Nanobody variants against a SpoIIAA-like protein from Roseivirga pacifica

Target sequence: MKTQKTIALVEGYVYANYHVEKDVLVVVAFGKRADYSIENHIVSIEAYQRVKKVCVELGLKKMLIVSEVLGRIFITELKAMKDHIMRIDPSVSKGIKVVLVDTNYGSYLDNLFVEQTVISKGVEFRVFHDEAKGREWIGL

Starting nanobody: QVQLVESGGGLVQAGGSLRLSCAASGSGFSTSPVGWYRQAPGKQRELVAAISSRGFTNYADSVKGRFTLSRDNAKNTVYLQMNSLKPEDTAVYYCNVQSYEEYWGQGTQVTVSS

The predicted pose of the binder on its target:
């Protein structure tokens, strides 16, 4: 039986396909951001909480997210993104080792900029541009 | 560095079909998502279809069921099959690859006459 599924993170715009490899939930995000506003980006961040709950329901403690979403956050909104991350309840995430691979280099730099903010919430988290390095780090 | 060349545009009657190609040179194509955008005169550029490096696709509502996006990573090429074309599809079509940086082609004109 396949465990592969596709769900909407932002209906009409951003989707995630997930499947299991070894002990890792592998998630590929794709599509395009509705616009570049911080509000729509925050909605996408919060939608990943549903994917983290899938990881828990499957009894997994590792998640690899490969982001191929078209579009980019403007650098000037990164402070607001950090502030939002600080307000998120980390309880679902604290049991899961998370790797984010961002194939868009600009988005990779944006997420790398907030990496320490996520870690400061007690979440085991790393950001890569190169999928092969992300897979190696998480044991794939 | 990625360079993109669109081709396959032209003039076609309503109800007809065209197949656009986006050929990429350079490294990183096979690991990158590709989007097709279009821009009609006086309008903002809009996403028509996107395909992930693994072949997952997303379409604008206006083209669902009529357009099919596919990729051939061995040839570093993405194809947009456009069927049942309407005058409203008239636009310059641009290919976009997001890898190290964001890359755009020069565009190919599609004109659908009634």
């Amino acid at each position: 039986m396949k465990t592969q599924k596709t769900i909407a993170l932002v209906e009409g715009y951003v989707y995630a396909n997930y499947h299991v490899e070894k002990d890792v939930l592998v998630v590929v995000a794709f599509g395009k951001r509705a616009d570049y506003s911080i509000e729509n980006h925050i909605v996408s961040i919060e939608a990943y909480q549903r994917v983290k709950k899938v990881c828990v329901e499957l009894g997994l403690k590792k998640m690899l997210i490969v982001s191929e979403v078209l579009g980019r956050i403007f650098i000037t909104e990164l402070k607001a993104m950090k502030d939002h991350i600080m307000r998120i309840d980390p309880s679902v995430s604290k049991g899961i080792k998370v790797v984010l691979v961002d194939t868009n280099y600009g988005s990779y730099l944006d997420n790398l900029f907030v990496e320490q903010t996520v870690i400061s919430k007690g979440v085991e988290f790393r950001v890569f541009h190169d999928e092969a390095k992300g897979r190696e780090w998480i044991g794939l | 560095q990625v360079q993109l060349v669109e081709s396959g545009g032209g003039l076609v009657q309503a109800g007809g079909s065209l197949r656009l190609s986006c050929a990429a040179s350079g490294s990183g194509f096979s690991t990158s998502p590709v989007g097709w955008y279009r821009q009609a005169p006086g309008k903002q550029r809009e996403l028509v279809a996107a395909i992930s490096s693994r072949g997952f696709t997303n379409y604008a509502d206006s083209v669902k069921g009529r357009f099919t996006l596919s990729r051939d990573n061995a040839k570093n090429t993405v194809y947009l099959q456009m069927n049942s074309l309407k005058p409203e599809d008239t636009a310059v079509y641009y290919c976009n690859v997001q890898s190290y940086e964001e890359y755009w082609g020069q565009g190919t004109q599609v004109t659908v006459s009634s």

The structures and binding effects described here are model predictions, and experiments might show otherwise. Numbering is sequential along each chain and follows no antibody scheme.

The starting nanobody lays CDR2 across the target's strands, with Phe56 on Asn17, Val28 and Phe30, and Asn58 on Tyr15. Its Ser53 hydrogen-bonds to target Glu68, and its Arg54 forms salt bridges with Glu68 and Glu131. Pro33 in CDR1 rests on the target's Glu68 and Leu70. CDR3 reaches target Leu70, Gly71, Asn104 and Tyr105, while framework residues Tyr37 and Leu47 lean on target Lys32. Each variant is compared with the parent, the best design up to that point.

Variant 1. Ser53 to Thr, in CDR2, has a strongly negative predicted effect. The serine hydrogen-bonds to target Glu68, whereas the variant has no reliable pose. Threonine keeps the hydroxyl, so the difficulty may be its branching next to the backbone.

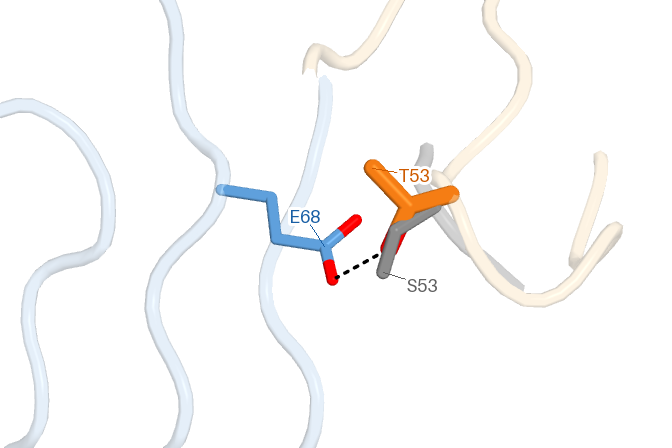
Ser53 to Thr beside target Glu68, with the old side chain gray, the new one orange and target residues blue. In every panel, a dashed line is a polar contact in that particular model; the description keeps to bonds found in a majority of the models.

Variant 2. Ser53 to Tyr, Phe56 to Tyr and Asn58 to Val, all in CDR2, increase predicted affinity greatly. Tyr53 keeps only the backbone hydrogen bond to target Glu68, but binder Ser52 and Arg54 gain bonds to that residue. Tyr56 retains the ring packing and adds a hydrogen bond to target Asn17. Val58 extends its contact from target Tyr15 to Phe30 and Gly31, plausibly because a nonpolar side chain suits this aromatic patch. No mutation can be credited alone, and this becomes the parent.

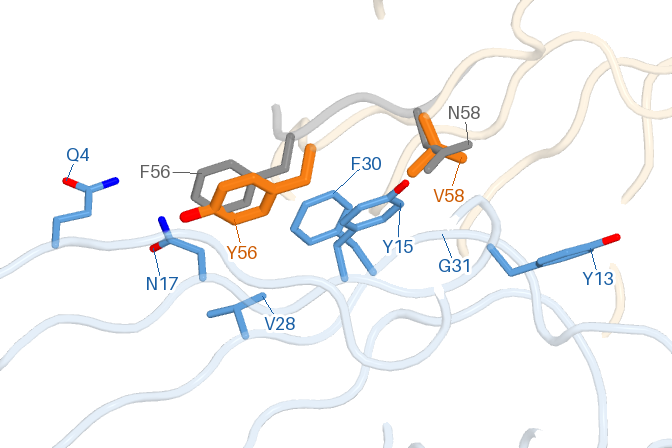
Phe56 to Tyr and Asn58 to Val among target residues including Tyr15, Asn17, Val28 and Phe30.

Variant 3. With Pro33 to Asn in CDR1, and Tyr53 to Asn and Tyr56 to His in CDR2, the nanobody is expected to be a much weaker binder. No dependable placement emerges. Losing proline's packing on target Glu68, Val69 and Leu70, or tyrosine's on Val28 and Phe30, could matter, but the effects cannot be separated.

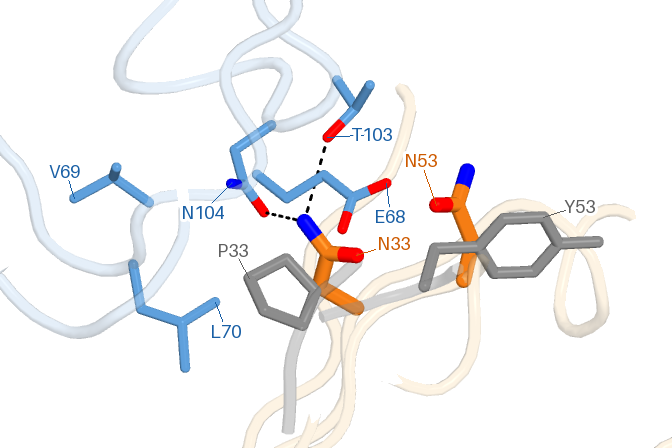
Pro33 to Asn and Tyr53 to Asn near target Glu68, Val69 and Leu70.

Variant 4. Thr31 to Leu in CDR1 with Tyr100 to Trp in CDR3 scores below the parent. Residue 31 only grazes target Thr103 in either form. Trp100 stays on target Tyr105 and reaches His129, but gives up the tyrosine's packing on Leu109 and backbone hydrogen bond to Arg72. The larger ring may fit less well here.

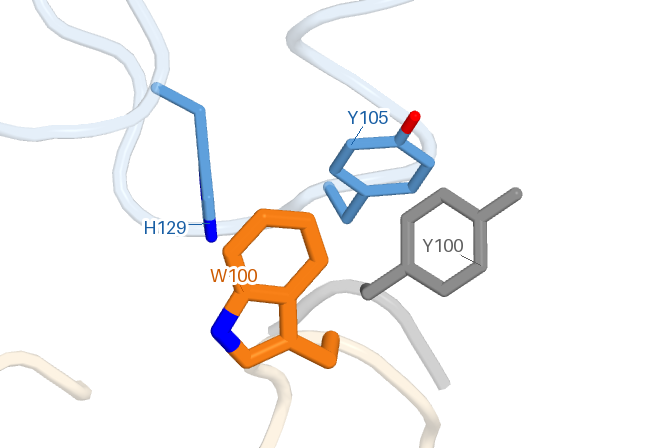
Tyr100 to Trp beside target Tyr105 and His129, with the parent laid onto the new pose.

Variant 5. For Gly35 to Pro, at the end of CDR1, predicted affinity decreases sharply. Proline packs against target Leu70, which glycine only brushes, but the binder shifts. Its Ser52 loses the hydrogen bond to target Glu68 and its Pro33 leaves Val69. Proline's rigid backbone may distort this region.

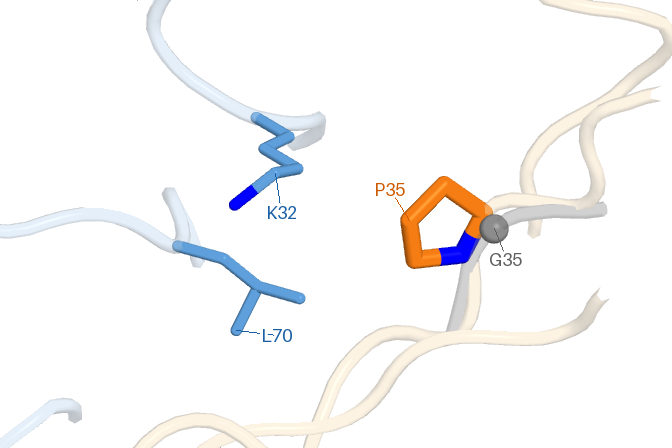
Gly35 to Pro near target Lys32 and Leu70, with the parent laid onto the new pose.

Variant 6. Gln98 to Tyr, in CDR3, is far inferior by the score. Glutamine lies against target Gly71 and Arg72, with a backbone hydrogen bond to Asn104. With tyrosine the binding position is uncertain, perhaps because a stiff ring cannot follow the loop as a flexible amide does.

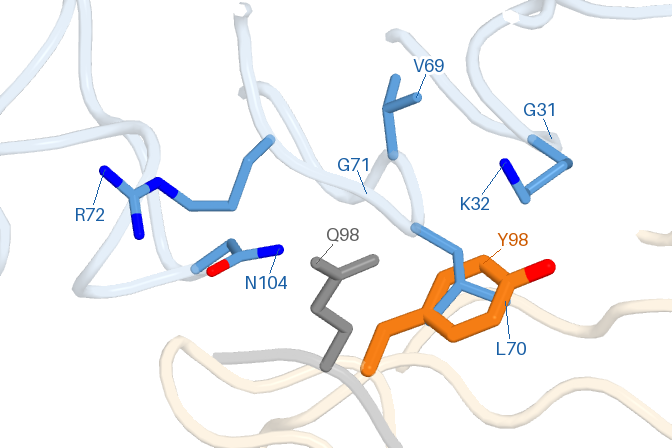
Gln98 to Tyr, laid onto the parent's pose, near target Leu70, Gly71, Arg72 and Asn104.

Variant 7. Ala50 to Tyr in CDR2 and Val97 to Ala in CDR3 have a large negative predicted effect. The original residues make only slight contact with target Gly31 and Leu70, respectively, and the variant cannot be placed reliably. Crowding at 50 or lost loop support at 97 could be responsible.

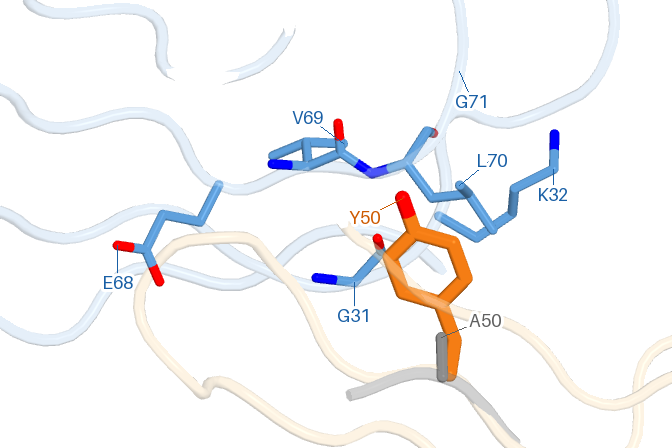
Ala50 to Tyr, laid onto the parent's pose, near target Gly31, Lys32 and Leu70.

Variant 8. Thr31 to Ile in CDR1, with Tyr56 to Asn and Val58 to Leu in CDR2, is expected to give a weaker binder. Ile31 loses threonine's faint contact with target Thr103. Asn56 still hydrogen-bonds to target Asn17 but no longer covers Val28, and Leu58 trades Phe30 for Tyr13. Binder Tyr53 also loses its bond to Glu68. Thinner packing over the strands is a plausible cause.

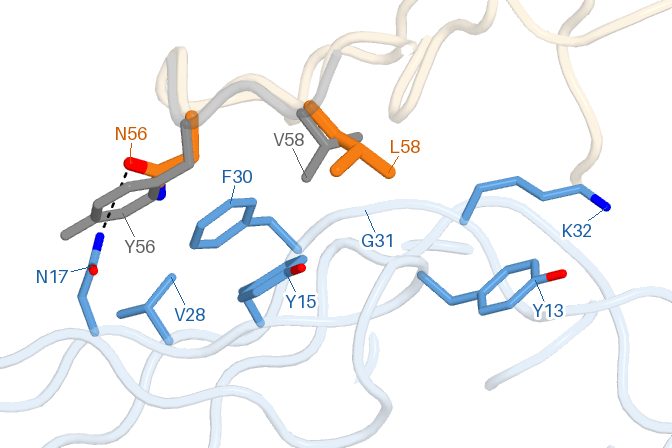
Val58 to Leu and Tyr56 to Asn near target Tyr13, Tyr15, Asn17, Val28 and Phe30.

Variant 9. Asn96 to Asp, in CDR3, scores far below the parent. Asparagine sits in light contact with target Leu70, and aspartate yields no convincing complex. Since the shapes are similar, the likely cost is a charge beside a nonpolar side chain.

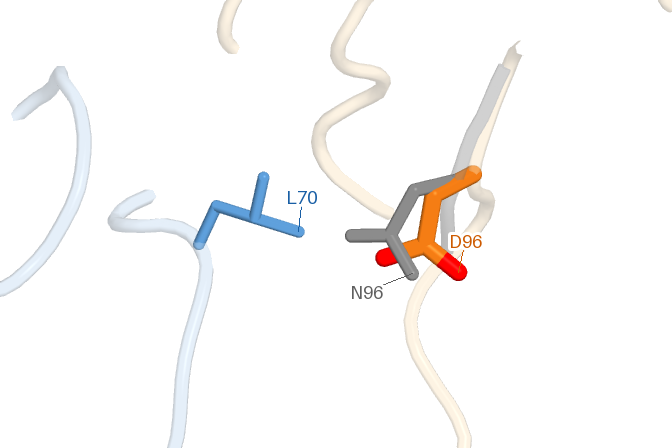
Asn96 to Asp, laid onto the parent's pose, beside target Leu70.

Variant 10. Val34 to Trp, in CDR1, leaves predicted affinity essentially unchanged. Both residues scarcely reach target Leu70. Binder Thr31 gains a backbone hydrogen bond to Thr103 and Tyr53 settles against Glu68, while Tyr100 leaves target Tyr105. These changes may cancel, and the parent is kept.

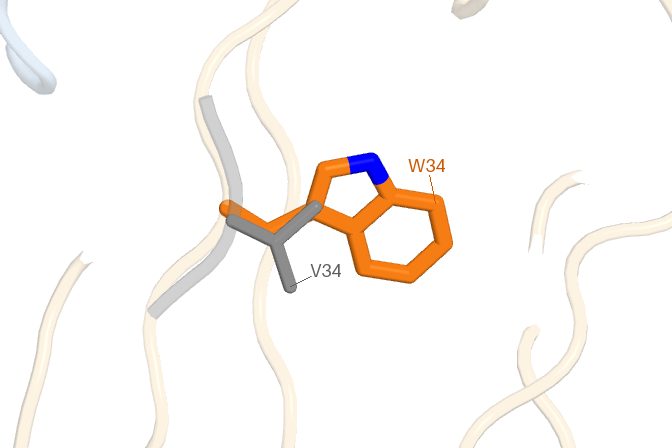
Val34 to Trp, with no target residue near enough to draw.

Variant 11. Arg54 to Asn, Tyr56 to Lys and Thr57 to Ile, all in CDR2, decrease predicted affinity steeply. The pose is no longer trustworthy. Thr57 only skims target Phe30, so likelier causes are the removal of arginine's salt bridges to Glu68 and Glu131, or a charge replacing the ring over Val28 and Phe30.

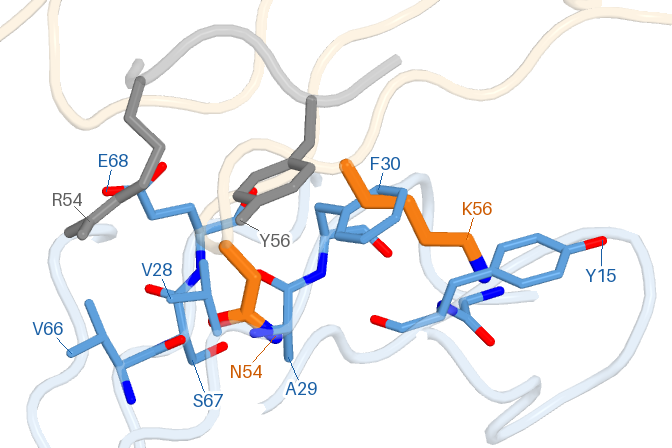
Arg54 to Asn and Tyr56 to Lys, laid onto the parent's pose, near target Val28, Phe30 and Glu68.

Variant 12. Pro33 to Asp, in CDR1, is expected to make a far weaker binder. Proline's fit against target Glu68, Val69 and Leu70 gives way to an uncertain pose. Together with variant 3, this suggests a dislike of polar side chains here, and aspartate may also repel Glu68.

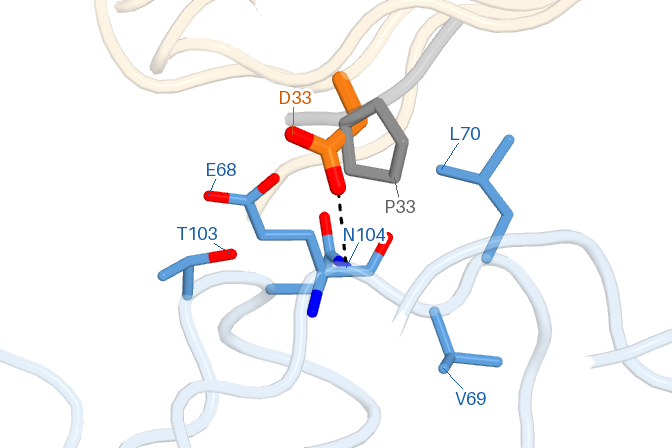
Pro33 to Asp near target Glu68, Val69 and Leu70.

Variant 13. Ser52 to Gly in CDR2 with Asn96 to Phe in CDR3 has a positive predicted effect. Glycine gives up serine's hydrogen bond and packing with target Glu68, while Phe96 turns a marginal contact with Leu70 into real packing. Binder Thr31 gains a backbone bond to Thr103, and Tyr56 loses its bond to Asn17. A nonpolar preference at 96 would also fit variant 9, though neither mutation is tested alone. This is the new parent.

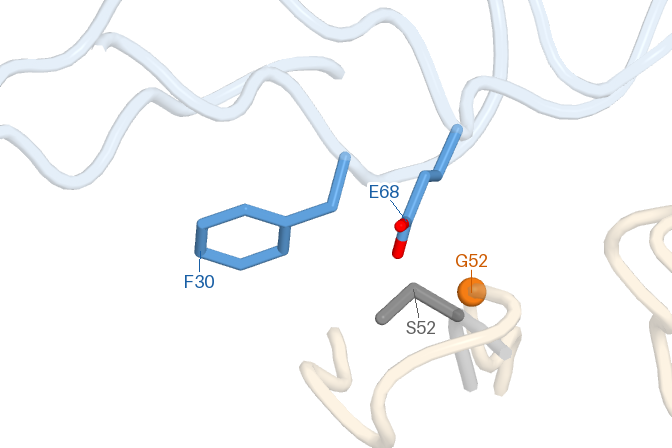
Ser52 to Gly near target Phe30 and Glu68.

Variant 14. Tyr53 to Ser and Val58 to Leu in CDR2, with Ser99 to Ala in CDR3, are inferior by the score. Ser53 regains its side-chain hydrogen bond to target Glu68, and Ala99 forms a backbone bond to Asn104, which serine only approaches. However, Leu58 again misses target Phe30, and binder Thr31 loses its bonds to Thr103. These losses may outweigh the gains.

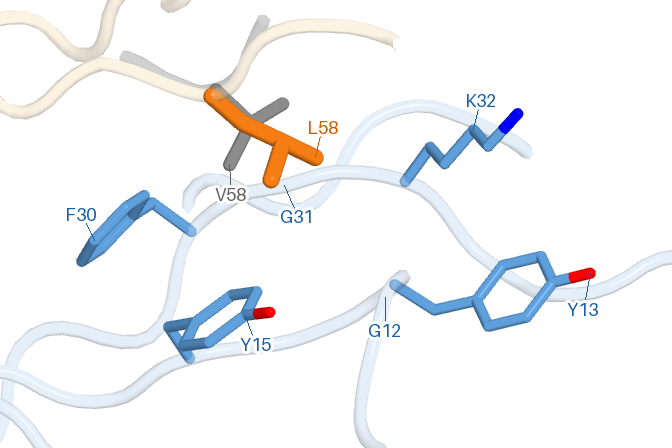
Val58 to Leu near target Tyr15, Phe30 and Gly31.

Variant 15. Val58 to Tyr, in CDR2, scores below the parent. Tyrosine keeps contact with target Tyr15 and Gly31, reaches Lys32 and hydrogen-bonds to the backbone of Gly12, but leaves Phe30. Binder Arg54 loses its Glu68 salt bridge and sits close to the like-charged target Arg135. As with leucine, a larger residue seems to fit less well than valine.

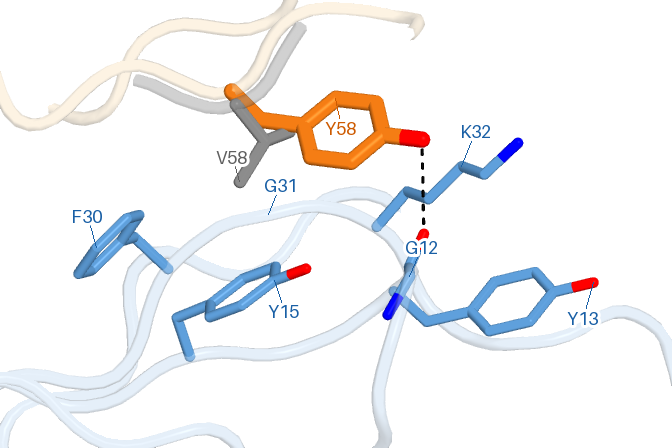
Val58 to Tyr near target Gly12, Tyr15, Phe30 and Lys32.

Variant 16. Val34 to Trp, in CDR1 of the current parent, increases predicted affinity. Tryptophan, like valine, hardly meets target Leu70. Elsewhere, binder Tyr53 packs against Glu68, Gln98 exchanges its backbone bond to Asn104 for a bond to the Gly71 backbone, and Ser99 pairs its backbone with Gly106. The effect is probably indirect, and the contrast with variant 10 suggests it depends on Gly52, Phe96 or both. The mutation is kept.

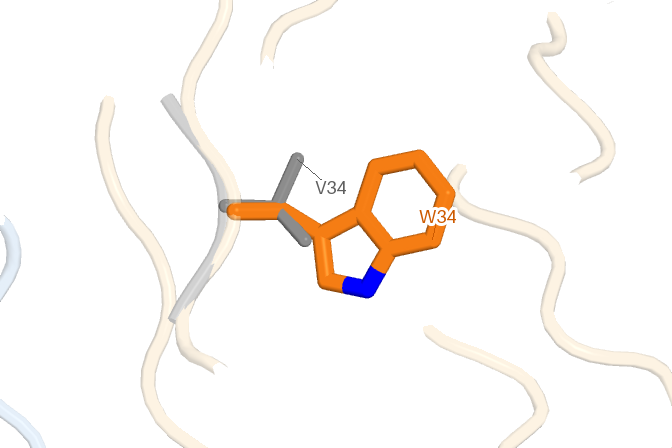
Val34 to Trp, with no target residue within drawing range.

Variant 16 is the best design overall, with a confidently modelled interface and a predicted affinity far above the start. It carries Val34 to Trp, Ser52 to Gly, Ser53 to Tyr, Phe56 to Tyr, Asn58 to Val and Asn96 to Phe.

Final nanobody: QVQLVESGGGLVQAGGSLRLSCAASGSGFSTSPWGWYRQAPGKQRELVAAIGYRGYTVYADSVKGRFTLSRDNAKNTVYLQMNSLKPEDTAVYYCFVQSYEEYWGQGTQVTVSS

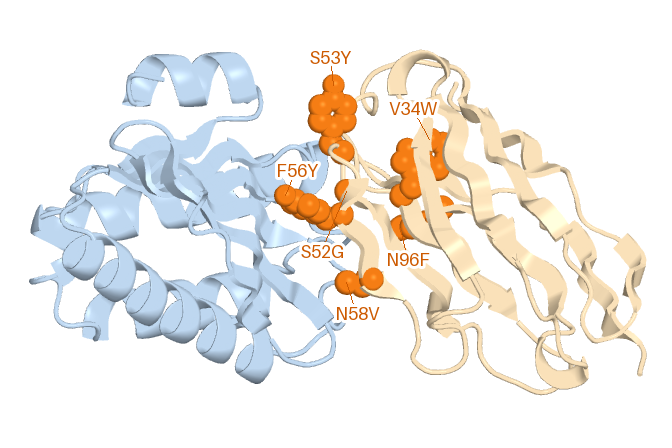
The final complex, with the target pale blue, the binder pale orange and side chains that differ from the start as orange spheres.

The predictions favor a binder that covers the target's nonpolar patches while holding its acidic residues. Over target Tyr15, Val28 and Phe30, they favor an aromatic ring at binder position 56 and a compact valine at 58. Around target Leu70, they favor Pro33 and a hydrophobic residue at 96, with Trp34 helping indirectly in the design that has Gly52 and Phe96. The best design pairs Arg54 with target Glu68 and Glu131, bonds the backbone of 53 to Glu68, and uses Thr31, a flexible Gln98, Ser99 and Tyr100 for hydrogen bonds around target Gly71, Arg72 and Thr103 to Gly106.

They disfavor aspartate at 33 or 96, proline at 35, threonine at 53 and tyrosine at 58 or 98. An extra hydrogen bond is not expected to pay when it comes at the cost of packing or a salt bridge.